A phenylalanine sits at the heart of this site on the ECF-subfamily RNA polymerase sigma-24 subunit from Actinomycetota, in a nonpolar patch bordered by arginines and histidines. The design set against it is a three-helix minibinder of 75 residues. All structures and outcomes here are computed rather than measured, and real binding may differ.

Target sequence: MPVPATRDDSSIAPVDPARPRRSRLPPFDAVVELHGRALLRFCIARLGPDRGEDAFQETLLAALRRYPQLRDPDAVLGWLFAIAHRKVIDGARSAARGPTPSDRIDEQAGAWLDPEPTGSVWSRVAQLPPKQREAIALRFLADLPHRDVGAAMGTSTEAARRNVHEGLRRLRADGDRA

Starting binder sequence: SSSELDPEEREFMKEIIYAAEKFIKRNRKLLDKIIEEAGGDIDKVITMAKRKARPEEYPLVYMAVLVIFLGLKPE

A model of the two together, with the target as the first chain:
């Protein structure tokens, strides 16, 4: 049985009255206004316009339903990206199984963007161990501080920092060979 | 809170921006056309540009658009 928000103790005097607890969340509209563009851009950067928009919409819907249960207003950003990160992973697996878009490219008169001739920065990131790859994506595409990278991945801040820097070290070693 | 980059992260960000600038130079004419058609709307530019790229290039396209619209420099 789900327990309604009646168990919210925000009306009870905190243990330390000199440091009142932050029990109130901003309206979800404000969260979307503040973070929605970054969230959408992250989803699109990972999945492309169609699947990225789907992941973004699924993220907002799941977030809206769960938002009243979020206890720490300072965790909103990391929490929001935890949901998005999951949807991006799920969307990436679906994209890998779908038909390739190149089936109709030869028939179009339009130009295509010319890809990098050799392994791009992001193709090298894609080859990293999963936790390093995802930490770098959250750090540099979503512009999250390490605390929120950790929250998004379900790890500590220190583990997030380590995954970012171990990934960067690995990329530097590969770049030296290239 | 800000996502201040430490020195190692700054070097990687420079690499990302440099790769984006090379991609922009290689694709100048098509990107200019896309930007014109999008009316300078960054979100529309991102969407339109990704429709002309392979999925493995999406982060590079995203960063390229940010470089153009936000003036990011590798420093």

The binder's first helix covers that phenylalanine, Phe140, and runs on toward the target loop around Leu113. Its second and third helices meet the target from Arg37 to Asp50, and the third also reaches Trp122 and Leu141. Each variant is made from and compared with the reference, the best design so far, which is initially the starting binder.

With Y62A, predicted affinity falls sharply. In the reference, Tyr62 of the third helix lies against the target's Arg41, Ala45 and Leu141, spanning segments far apart in sequence. Alanine probably leaves that space unfilled, although the variant yields no reliable pose to confirm this.

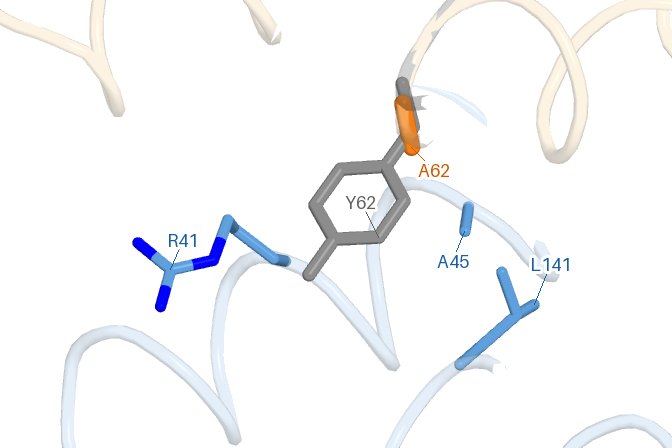
Y62A beside target Arg41, Ala45 and Leu141, with the old side chain gray, the new one orange and target residues blue. Only one of the repeated predictions is pictured each time, with dashes for its possible hydrogen bonds; the discussion ignores those that don't recur across predictions.

Pairing D6N with M63F also lowers predicted affinity greatly. The binder's Asp6, in the opening loop, hydrogen-bonds to target His165, while Met63 in the third helix touches target Leu141. The variant cannot be placed with confidence. Either the lost charge or a rigid ring replacing a flexible chain could be responsible.

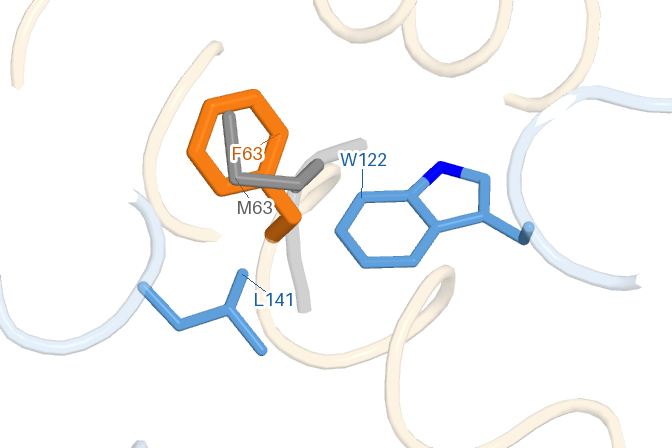
M63F with the target's Trp122 and Leu141.

The swaps Y58A and L60Y together bring a large fall in predicted affinity. On the third helix, Tyr58 rests on the target's Leu47 and Gly48, whereas Leu60 only grazes Glu116 and Trp122. The pair removes a contacting ring and adds one at the margin, and no dependable complex emerges to show which matters more.

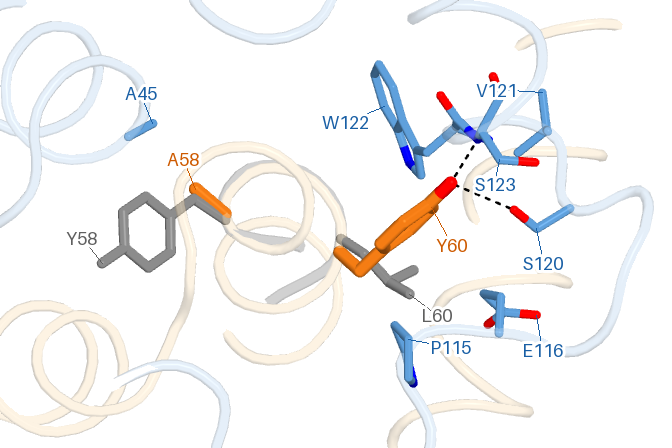
L60Y and Y58A near target Ala45, Glu116 and Trp122.

For F12L with M63F, predicted affinity drops far below the reference. Phe12 of the first helix nestles among the target's Val121, Ile136, Phe140, Leu168 and Leu171, a pocket that leucine may fill less completely. The variant's pose is uncertain, however, and the swap at binder Met63, beside target Leu141, could equally account for the loss.

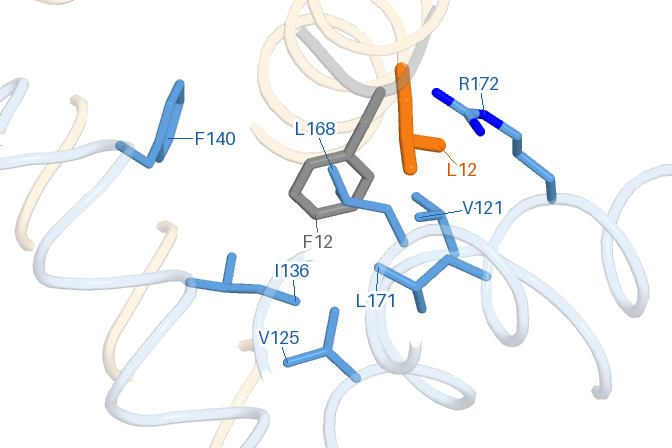
F12L among target Val121, Ile136, Phe140, Leu168 and Leu171.

When D6A accompanies E57K, predicted affinity falls steeply. Alanine cannot make the side-chain hydrogen bond from binder Asp6 to target His165, and lysine reverses the charge where Glu57, in the third helix, meets target Pro115. Without a trustworthy pose or either swap alone, the cause remains open.

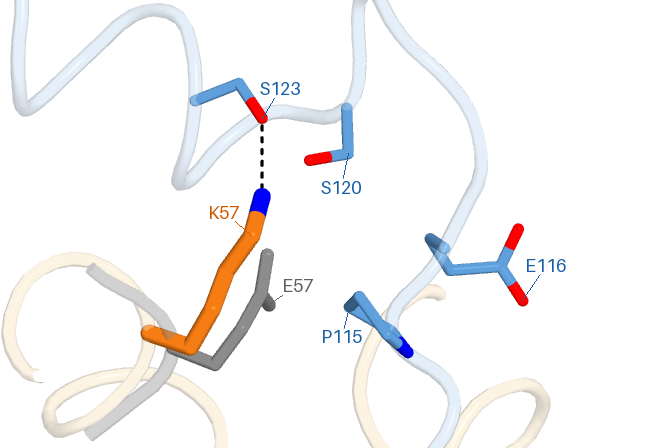
E57K alongside the target's Pro115 and Glu116.

P59F alone causes a large drop in predicted affinity. Pro59 of the third helix fits against the target's Trp122 and Leu141, and phenylalanine keeps both while also reaching Phe140. Yet binder Ile16 loses Phe140, and binder Glu15 loses both its packing against target Val121 and its salt bridge to Arg124. The ring appears to crowd the first helix, a cost that a new hydrogen bond from binder Arg26 to the target's Asp114 backbone does not repay.

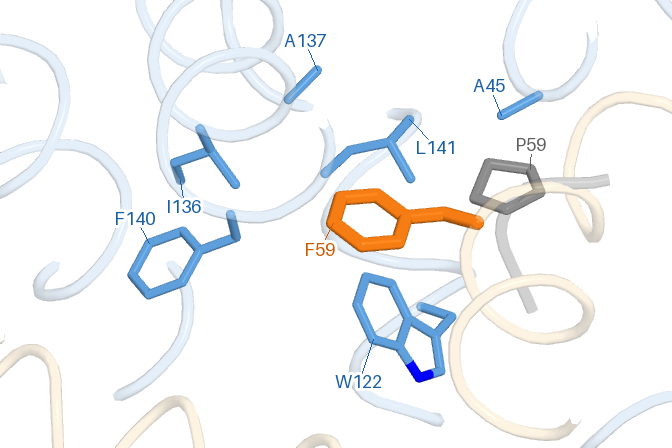
P59F with target Trp122, Phe140 and Leu141.

Under Y58Q, predicted affinity is much lower. Glutamine still touches the target's Gly48 but gives up Leu47, and the binder's Phe23, Asn27 and Leu30 lose packing against target Leu113, Asp114 and Ala111, respectively. This single swap suggests that the broad tyrosine ring seats the binder in a way a slender polar chain cannot.

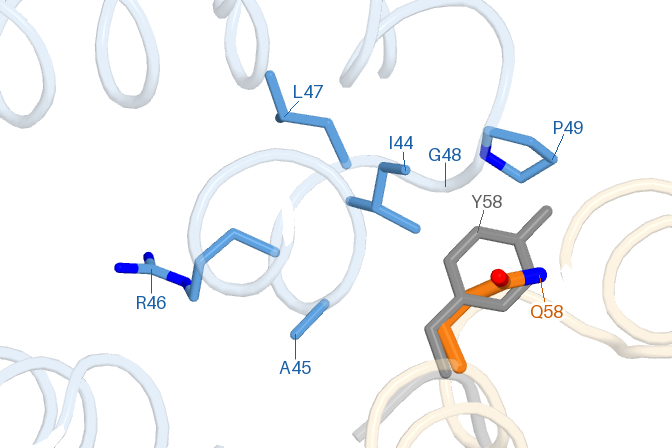
Y58Q next to target Leu47, Gly48 and Pro49.

Combining D43A and P59T sends predicted affinity far down. Asp43 in the second helix forms salt bridges with the target's Arg37 and Arg41, whereas alanine merely brushes Pro49. Threonine at binder position 59 retains target Trp122 but not Leu141, and binder Ile46 slips from target Arg41 to Pro49. Lost charge pairing and altered packing may both contribute.

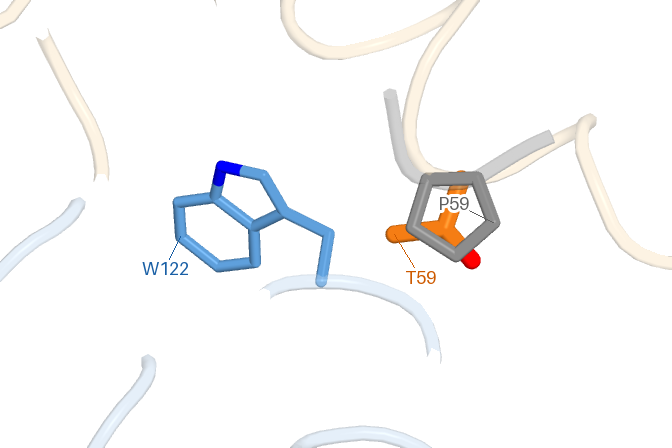
P59T beside target Trp122, with the old binder laid onto the new pose.

Y58R lowers predicted affinity by a wide margin. The tyrosine's contacts with target Leu47 and Gly48 are uncharged, and with arginine no credible binding arrangement is found. Like glutamine, this flexible polar chain seems a poor substitute for an aromatic face.

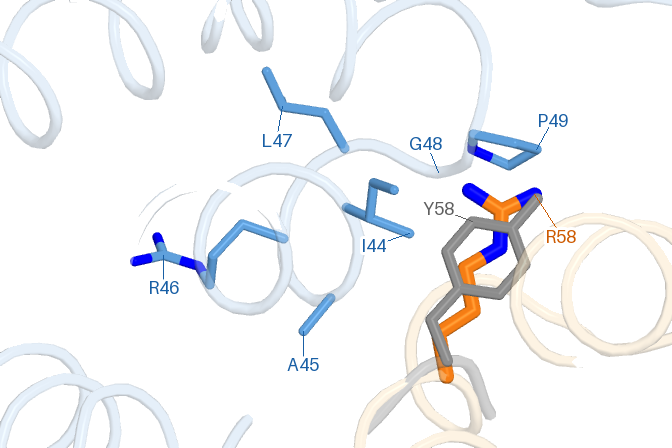
Y58R near the target's Arg46, Leu47 and Gly48.

The Y62W variant shows a steep fall in predicted affinity. Tryptophan preserves aromatic character where the tyrosine meets target Arg41, Ala45 and Leu141, but the binder no longer docks convincingly. Since alanine also fares badly, the position probably needs something close to tyrosine's size and shape.

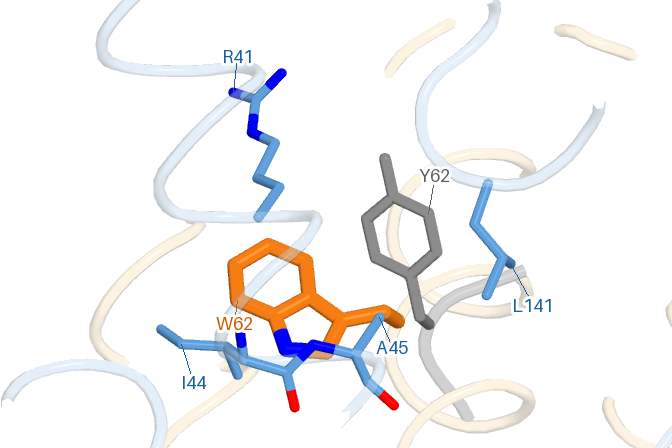
Y62W with target Arg41, Ala45 and Leu141, the variant laid onto the earlier design's pose.

With E8D and K52A, predicted affinity falls, though less drastically. The shorter aspartate in the first helix keeps Glu8's salt bridge to target Arg172 but loses the hydrogen bond to His165 and the packing against His165 and Leu168. Alanine in the second helix preserves Lys52's backbone hydrogen bond and packing with target Leu113. The contacts thus point toward lost reach at binder position 8, although neither swap is isolated.

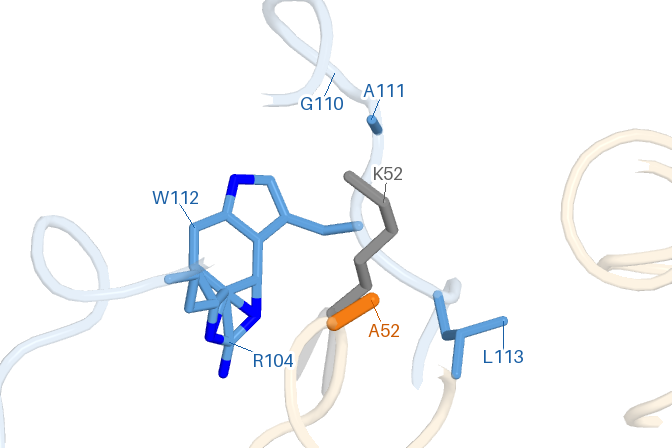
K52A beside target Ala111, Trp112 and Leu113.

A19V together with L30F reduces predicted affinity severely. Both lie in the first helix, where Ala19 scarcely reaches the target's Val121 and Leu30 leans on Ala111, Trp112 and Leu113. Added bulk at either place might obstruct the fit, but the variant's placement is too doubtful to tell.

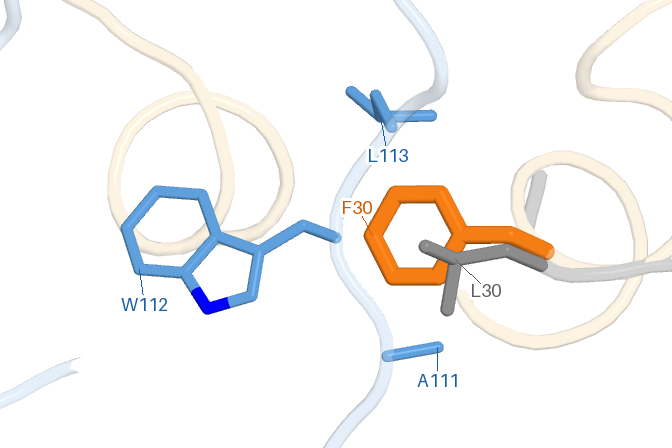
L30F with target Ala111, Trp112 and Leu113, the variant laid onto the earlier design's pose.

The pair E4Y and I46E gives a large decline in predicted affinity. Tyrosine in the opening loop keeps Glu4's backbone hydrogen bond to target Arg139 and adds contact with Pro145. In the second helix, Ile46's packing against target Arg41 gives way to a glutamate salt bridge with Arg133. The binder shifts, and its Asp6 and Glu8 lose their hydrogen bonds to target His165, so the new contacts seem to come at the expense of the original seating.

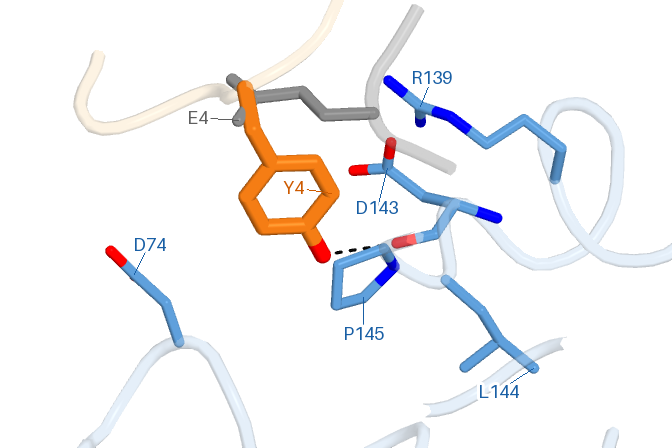
E4Y near target Arg139 and Pro145, with the old binder laid onto the new pose.

With K50W, predicted affinity rises sharply. Lys50 of the second helix touches the target's Ile44 and Pro49 and hydrogen-bonds to the Ile44 backbone, while tryptophan retains only Pro49. Other contacts also disappear, including the salt bridge from binder Arg26 to target Asp114, so the contacts do not explain the gain. Possibly this nonpolar patch prefers a hydrophobic partner to a charge that must shed water. The variant becomes the reference, carrying K50W forward.

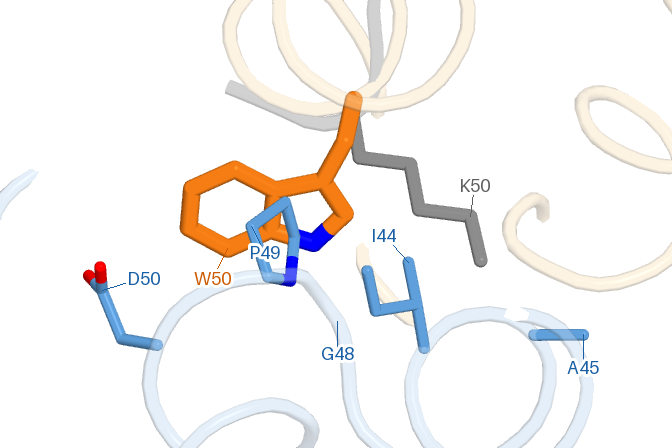
K50W with the target's Ile44, Pro49 and Asp50.

Adding R26K and W50I to that reference raises predicted affinity further. Isoleucine keeps the tryptophan's contact with target Pro49 and regains Ile44, consistent with a preference for nonpolar side chains here. In the first helix, Lys26 lies against target Leu113, whereas Arg26 touches Asp114. The binder's Phe23 trades target Leu113 for Trp112 and Pro115, and its Asn27 leaves Asp114 and gains Trp112. Either swap could supply the improvement, and both are kept.

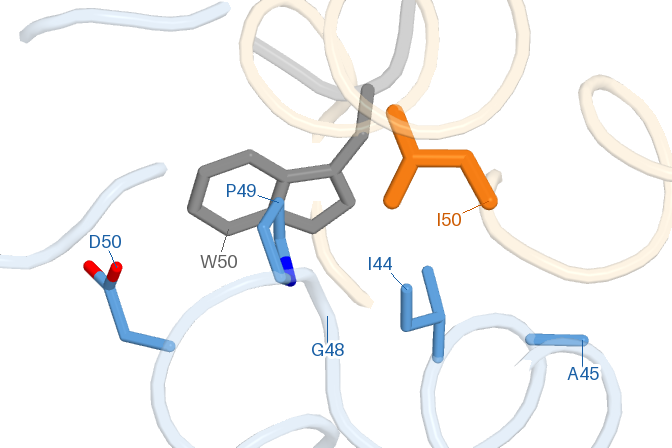
W50I with the target's Ile44, Pro49 and Asp50.

This variant is the best of the series. It differs from the start by R26K and K50I, and has a confidently modelled interface and much higher predicted affinity.

Final binder sequence: SSSELDPEEREFMKEIIYAAEKFIKKNRKLLDKIIEEAGGDIDKVITMAIRKARPEEYPLVYMAVLVIFLGLKPE

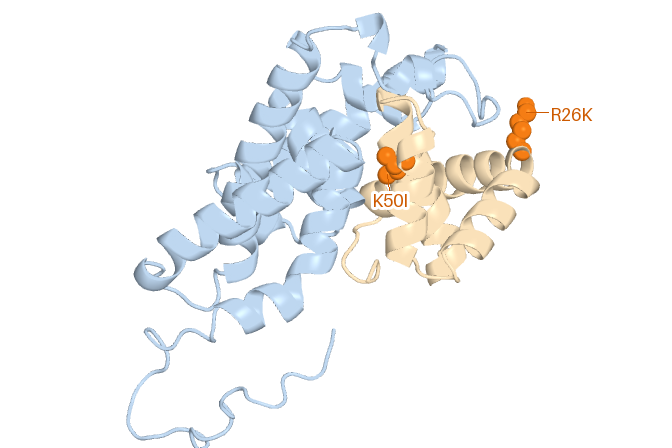
The whole final complex, with the target pale blue, the binder pale orange and side chains that differ from the start as orange spheres.

The predictions favor a binder that covers the target's Phe140 patch with nonpolar side chains, here Phe12, Met13 and Ile16, and meets the surrounding polar residues with acids. Binder Asp6 and Glu8 engage target His165, Glu9 pairs with target Arg139, Glu15 with target Arg124, and Asp43 with target Arg37 and Arg41. In the best design, the binder's Phe23, Asn27, Leu30, Leu31 and Ile34 also gather around target Trp112.

The firmest guidance comes from single swaps, which favor tyrosine at binder positions 58 and 62, compact proline at 59, and a hydrophobic residue rather than lysine at 50, facing target Pro49. They argue against flexible polar chains at 58, a bulky ring at 59, and either trimming or enlarging the ring at 62. More tentatively, the paired swaps disfavor shortening or neutralizing the interface acids, shrinking Phe12, adding bulk at 19, 30 or 63, and placing a negative charge at 46.